Engineer: A phenylalanine on a helix near the target's N terminus marks this site, flanked by leucines and lysines. The target is an HTH arsR-type domain-containing protein from Ignavibacteria.

Its sequence, possibly a single domain, is: MDDNAAFPDLLSKIFADKLNVEILCSLYDKNLCANAISSILNLEINELEQHLEILVQYNILTKIQNDSDVSYYLKEPKVCDSILMLKEALYKSIITKK

The starting minibinder is: MKKLTKKEVRAAAQKILDALERVWREFVEEAVREYYEEEGEEISDEEFEELVDEVFDEQMERPGGDFEALYEVFVKLVEANQ

Modelled complex:
Amino acid sequence: MDDNAAFPDLLSKIFADKLNVEILCSLYDKNLCANAISSILNLEINELEQHLEILVQYNILTKIQNDSDVSYYLKEPKVCDSILMLKEALYKSIITKK
Amino acid sequence: MKKLTKKEVRAAAQKILDALERVWREFVEEAVREYYEEEGEEISDEEFEELVDEVFDEQMERPGGDFEALYEVFVKLVEANQ
Repeated sequence: MDDNAAFPDLLSKIFADKLNVEILCSLYDKNLCANAISSILNLEINELEQHLEILVQYNILTKIQNDSDVSYYLKEPKVCDSILMLKEALYKSIITKK
Repeated sequence: MKKLTKKEVRAAAQKILDALERVWREFVEEAVREYYEEEGEEISDEEFEELVDEVFDEQMERPGGDFEALYEVFVKLVEANQ
């Protein structure tokens, strides 16, 4: 299905995938190549690169091409900041309720 | 070039938030598992599910809470991507 005309549905599909959310969080305040992200998340590189290309296509990540190296960074870091704050609050809530 | 109305932008942001909410339970489960692993303690499946439910519900139901704050971030994301 061509999702150009359904851009909001595409964004919802992106954020419905835990791996995409984890990729965004791994890039907090840093630029990383695919191999580094793969190592952090313990993901197969081929699967990761498919996710990265989609995230670049929809302007969530920016791809940096230097000769032999490719790295990625968050185009809108506020999304990651907010998600990380929410994840930090999880830990505090667990401590309170255990 | 068709731009979304403000109403459509807000509906889209809500869709994204709802999508994240559906996957967020998995993040809560992971955090609970990590906590017990660090403590070296075991938790029964029933106790695990109850704790996950309580933590998840607190995050989703807190007025003016962190999850509601993401709504406005998603509004800006939709606007930036049209």

How do they meet?

Analyst: That phenylalanine, target F15, lies against the binder's first and third helices. The first also runs past target K18 to L90 and I94, while the second meets target S93 and K97. All structures and outcomes here are computed rather than measured, with changes in binding judged by how a structure prediction model scores each variant's interface. Each design mutates the incumbent, the best binder so far.

Engineer: What happens with F27M+Y36W+D66N+L77F?

Analyst: It is far inferior by the score. In the binder's first helix, F27 spans target K18, V21, E22 and K87, whereas methionine reaches only K18. Binder W36 gains packing on target K98, N66 adds target M85, and F77 trades target F15 for I60. Losing the broad ring at 27 plausibly hurts, but no mutation is isolated.

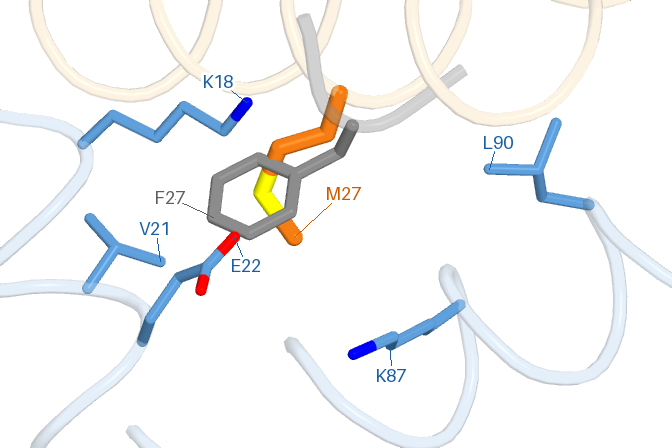
F27M beside target K18, V21, E22 and K87, with the old side chain gray, the new one orange and target residues blue. The close-ups each come from a single predicted structure, whose polar contacts are dashed; only those that persist from model to model count as bonds in the text.

Engineer: And L20K+Y35S+V55P?

Analyst: Far inferior by the score, with no reliable placement of the binder. Originally, binder Y35 meets target I94 and K98, V55 meets target S93 and I94, and L20 grazes target F15 and V21. Proline may disrupt the second helix, serine removes a ring, and lysine brings charge toward a nonpolar surface.

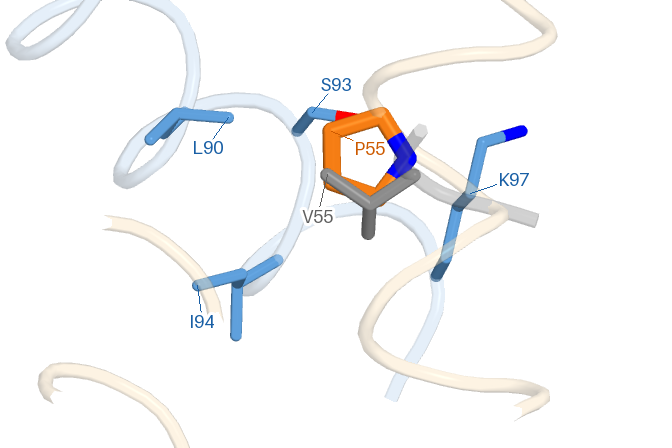
V55P, laid onto the earlier pose, near target L90, S93, I94 and K97.

Engineer: How does I16A+V55A+F74Y fare?

Analyst: By the score it is much inferior, and its docking is uncertain. In the incumbent, I16 and F74 both contact target F15, with I16 also covering target L11 and S12. The alanines probably leave gaps, while tyrosine may bury a hydroxyl without a partner.

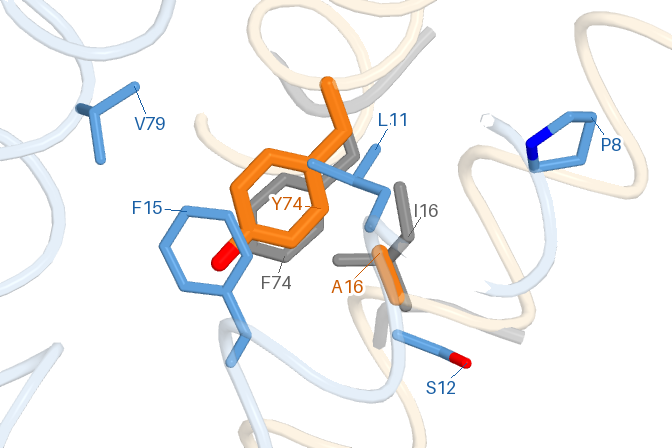
I16A+F74Y with target L11, S12, F15 and V79.

Engineer: What about K15V+V23A+Y35F?

Analyst: This design is also far inferior, without a trustworthy pose. These first-helix mutations remove the charge that pairs with target D9, shrink the side chain against target K18, and delete the hydroxyl that likely bonds to target K98. Any of them could matter.

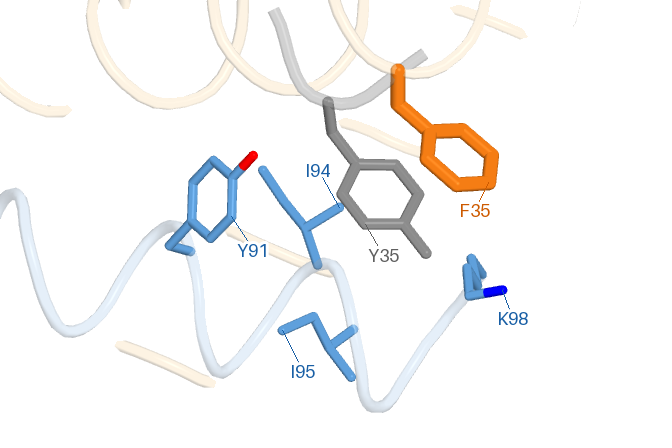
Y35F, overlaid on the earlier pose, beside target Y91, I94 and K98.

Engineer: Where does V32F+L77M+V78A land?

Analyst: Far inferior by the score, with the complex unresolved. Binder V32 originally rests on target I94, where a ring may be too bulky. In the third helix, L77 covers target L11 and F15, and V78 brushes target F7 and L11. Methionine and alanine might loosen that end.

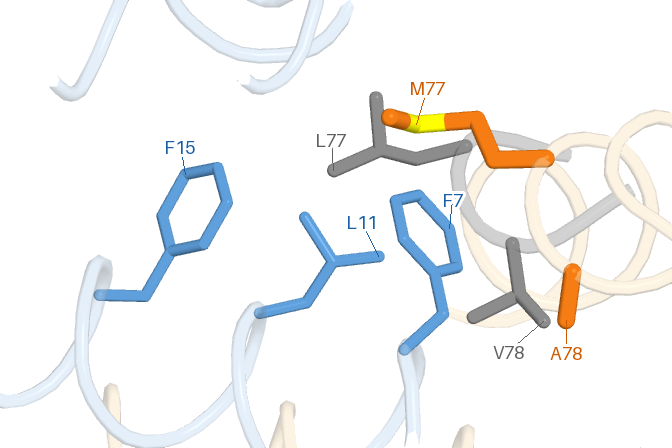
L77M+V78A near target F7, L11 and F15.

Engineer: And I16K+V23D+N81F?

Analyst: The score rates it greatly inferior, and no dependable arrangement emerges. Binder I16 faces target L11 and F15, a poor setting for a charge. Aspartate at 23 might pair with target K18, but it sacrifices nonpolar packing. The effect of replacing binder N81, which contacts target F7, cannot be separated.

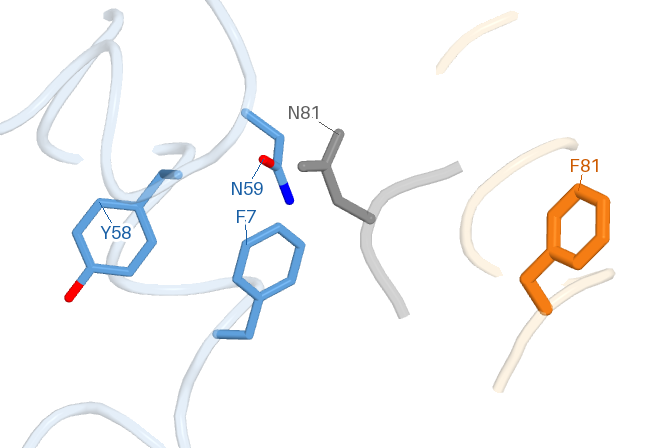
N81F, placed on the earlier pose, near target F7, Y58 and N59.

Engineer: What does L4A+K15A+F67H do?

Analyst: It is inferior by the score, so the starting design remains the incumbent. Binder position 15 loses its salt bridge to target D9, position 67 leaves target L86, and loop position 4 gives up a faint touch on target P8. A new salt bridge from binder E41 to target K98 apparently cannot compensate.

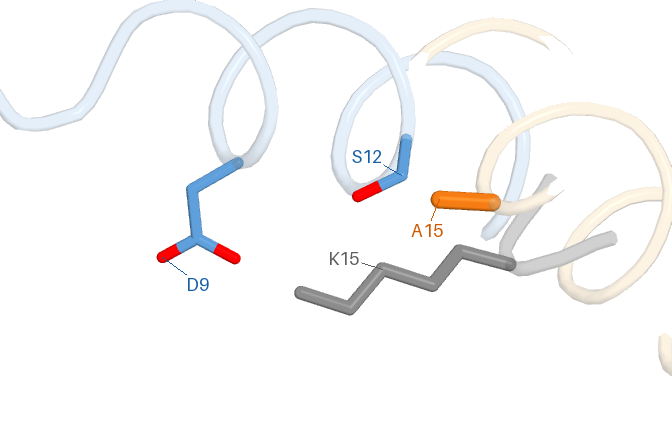
K15A beside target D9 and S12.

Engineer: How about K2R+E54D+E58D+D66A?

Analyst: Superior by the score, and it becomes the incumbent. Both shortened acids in the second helix still lie against target K97. Binder D58 keeps the hydrogen bond to target S93 but loses the salt bridge to K97. Binder A66 stays on target L86, and R2 makes no steady contact. Elsewhere, binder V55, L70 and L77 gain target K97, I83 and I60, respectively. Shorter side chains may let the helices settle closer, though none can take individual credit.

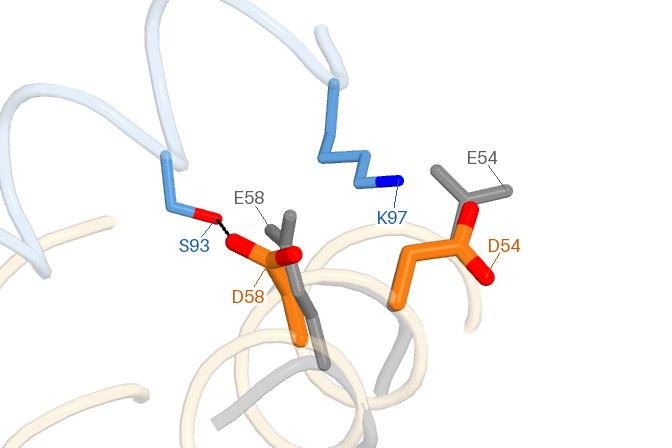
E54D+E58D with target S93 and K97.

Engineer: From there, W24Y+Q59F+V73I+V78K?

Analyst: That is far inferior by the score and yields no convincing pose. Binder W24 had covered target I83, L86 and K87, Q59 target L90, and V73 target K78 and V79. Extra bulk at 59 or 73 could crowd those contacts, while lysine seems a poor substitute for binder V78 against target F7.

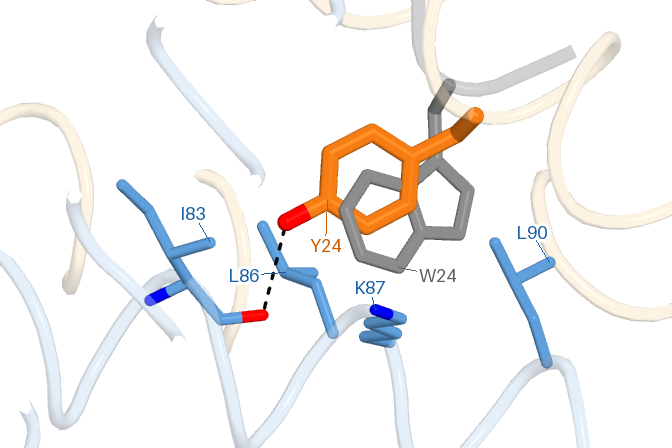
W24Y near target I83, L86, K87 and L90.

Engineer: And A19G+Q59L+R62E+V73A?

Analyst: Inferior by a wide margin. Binder A19 sits against target S12 and A16, but glycine only grazes the latter and may soften the helix. Binder L59 adds target A89, E62 skims that residue as arginine did, and A73 retains target K78 and V79. Binder F27 also loses target K87. The blame cannot be divided from this design alone.

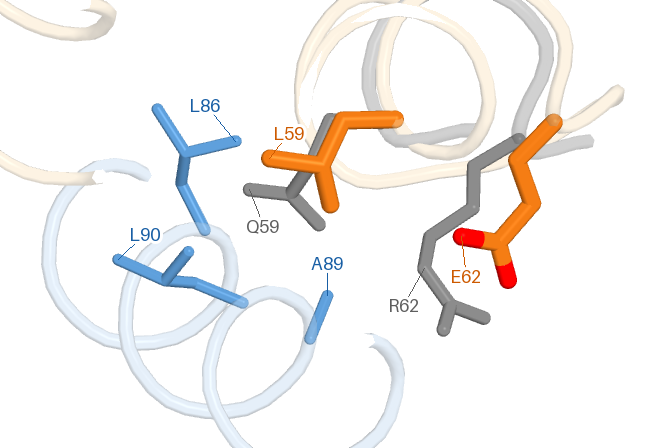
Q59L+R62E beside target L86, A89 and L90.

Engineer: What comes of A12G+A19P+V23I+D54M?

Analyst: The score ranks it inferior. The pose shifts, binder P19 loses target S12 and A16, G12 scarcely reaches target P8, and I23 comes off target K18. Binder M54 still meets target K97. Glycine and proline both disfavor helices, so distortion of the first helix is a reasonable guess.

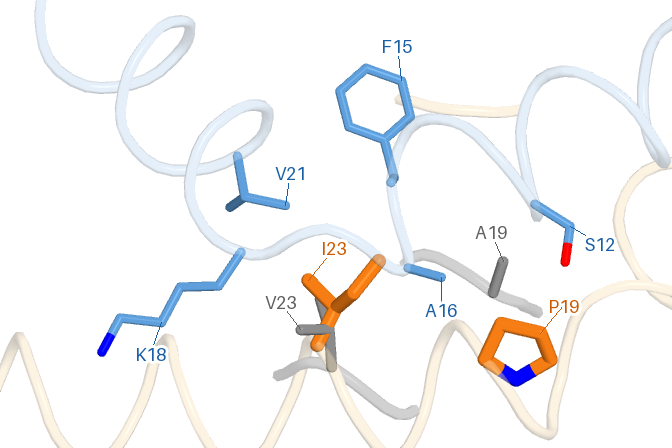
A19P+V23I with target S12, F15, A16 and K18.

Engineer: What about Q59L alone?

Analyst: It is far inferior by the score. Leucine at this second-helix position keeps target L90 and adds A89, yet binder F27, A31 and L70 lose target K87, Y91 and I83, respectively. Other contacts appear, so the contacts do not fully explain the drop. Perhaps branched leucine seats the binder differently from slender, polar glutamine. This mutation could also account for the earlier setback that included it.

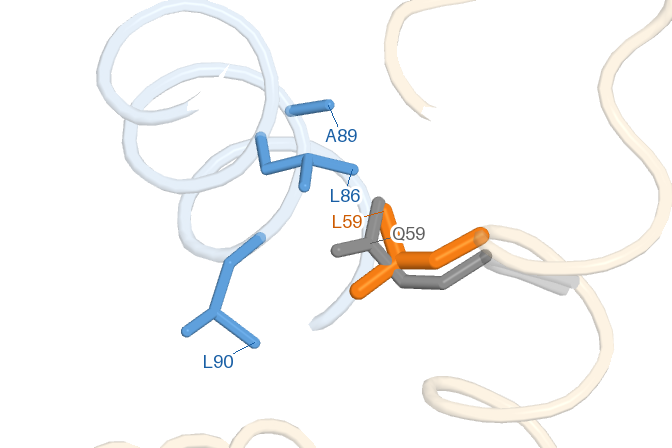
Q59L near target L86, A89 and L90.

Engineer: And P63H alone?

Analyst: By the score it is superior, and H63 is carried forward. Proline in this binder loop has no steady target contact, whereas histidine lies against target L86 and A89. The backbone of binder A66 gains a hydrogen bond to target S82, although E26 leaves target K18. The ring probably extends the interface, and removing proline may also free the loop to adjust.

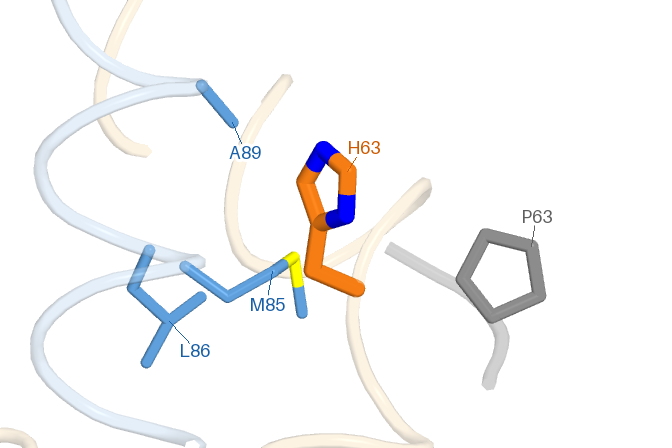
P63H, with the old binder laid onto the new pose, beside target M85, L86 and A89.

Engineer: How does I16V+F27Q+V78F compare?

Analyst: Much inferior by the score, with no credible docking. Valine trims the side chain on target L11 and F15, glutamine replaces the ring across target K18, V21 and E22, and phenylalanine adds bulk beside target F7. Both replacements of binder F27 accompany large drops, suggesting the ring matters, though neither occurs alone.

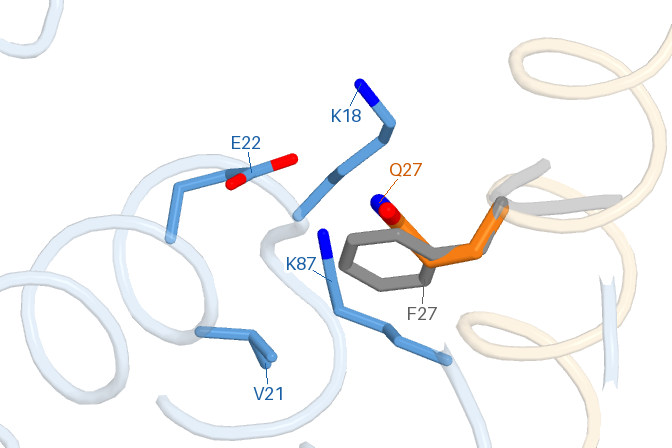
F27Q, set onto the earlier pose, near target K18, V21, E22 and K87.

Engineer: And R2Q+A19N+V23K+W24M?

Analyst: It comes out far inferior, and its position on the target is uncertain. Asparagine may not fit where binder A19 meets target S12 and A16, and lysine at 23 could repel target K18. Methionine removes the ring on target I83, L86 and K87, while binder R2 had only skimmed target N4.

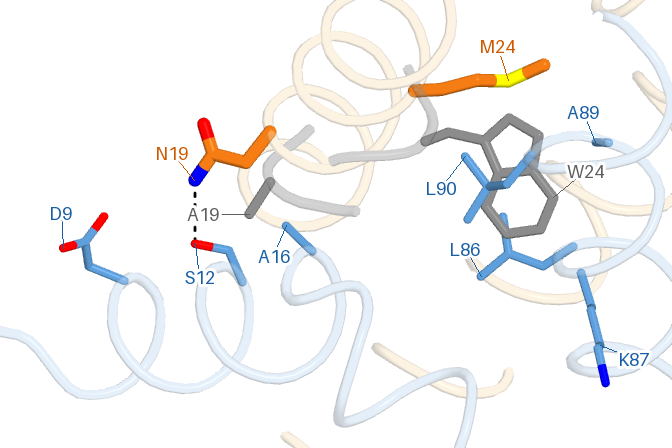
A19N+W24M with target S12, A16, L86 and K87.

Engineer: What does V28I+L51M+A80M give?

Analyst: A design about level by the score, so the incumbent stays. Binder I28 keeps target L90, and M51 keeps target K97 and K98, as might be expected of conservative swaps. Position 80 loses its backbone hydrogen bond to target N59, while binder N81 gains contact there and E41 pairs with target K98. These changes may cancel.

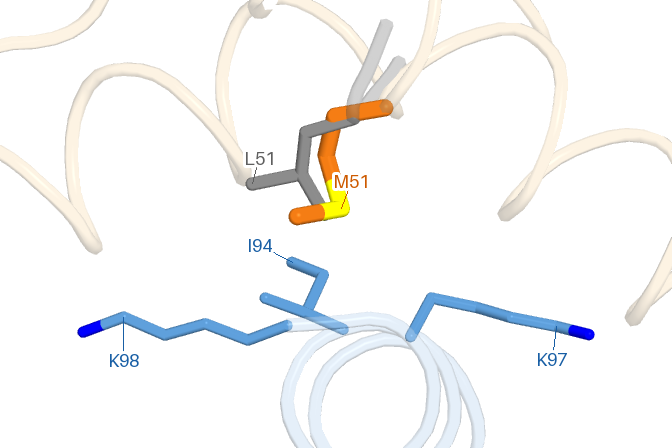
L51M beside target I94, K97 and K98.

Engineer: How about W24I+A69D+V73A?

Analyst: It is superior by the score and takes over as incumbent. Binder I24 only brushes target L86, but L20 now reaches target V21 and I83, possibly using room the tryptophan vacates. In the third helix, position 69 goes from grazing target S82 to resting against target K78, where a negative charge should suit, although no salt bridge appears. Binder A73 leaves that lysine and barely reaches target E76 and V79. Hydrogen bonds from binder Q59 and A66 disappear too, so the contacts explain the gain only partly, and no mutation is isolated.

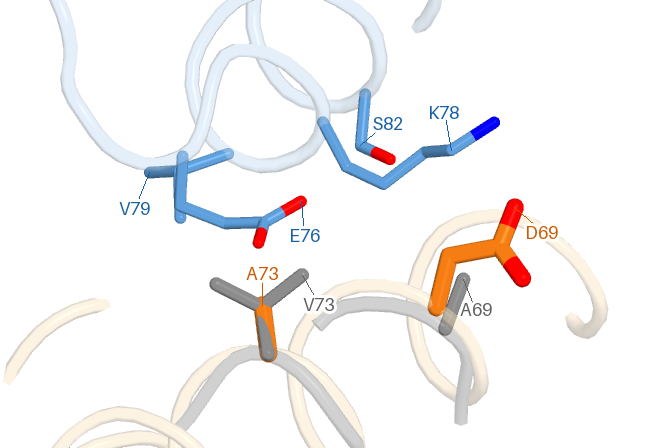
A69D+V73A near target E76, K78, V79 and S82.

Engineer: Which design is best overall?

Analyst: That one, carrying K2R+W24I+E54D+E58D+P63H+D66A+A69D+V73A. It is far superior to the start by the score, and its interface is predicted with confidence.

Its sequence is: MRKLTKKEVRAAAQKILDALERVIREFVEEAVREYYEEEGEEISDEEFEELVDDVFDDQMERHGGAFEDLYEAFVKLVEANQ

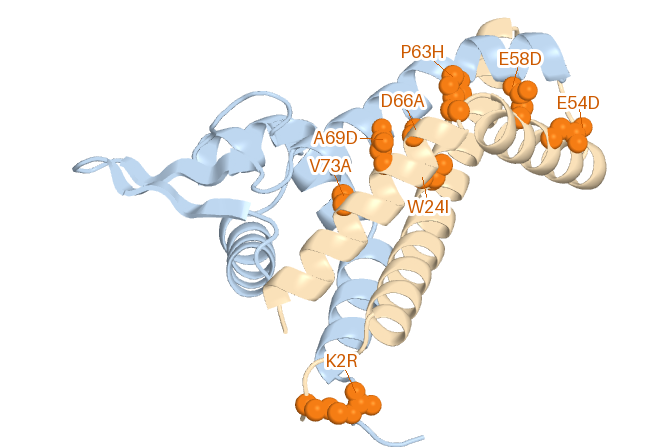
The final complex, with the target pale blue, the binder pale orange and side chains that differ from the start as orange spheres.

Engineer: What does this target want from a binder?

Analyst: The predictions favor a nonpolar core, with binder I16, F74 and L77 around target F15, a small A19, and L20, V23 and an aromatic F27 over target V21. Binder V28, V32, Y35 and V55 continue that surface along target L90 and I94. At the rim they favor complementary charges: binder K15 by target D9, and acids at 30, 54, 58 and 69 by the target's lysines. Most of this rests on contacts and combined mutations.

The firmest evidence favors histidine over proline at binder 63, against target L86 and A89, and glutamine over leucine at 59. More bulk does not assure better predicted binding, since the best design has smaller residues at 24 and 73. The predictions argue against charges at binder 16, 20 or 23, proline or glycine within the contacting helices, and removal of the ring at 27.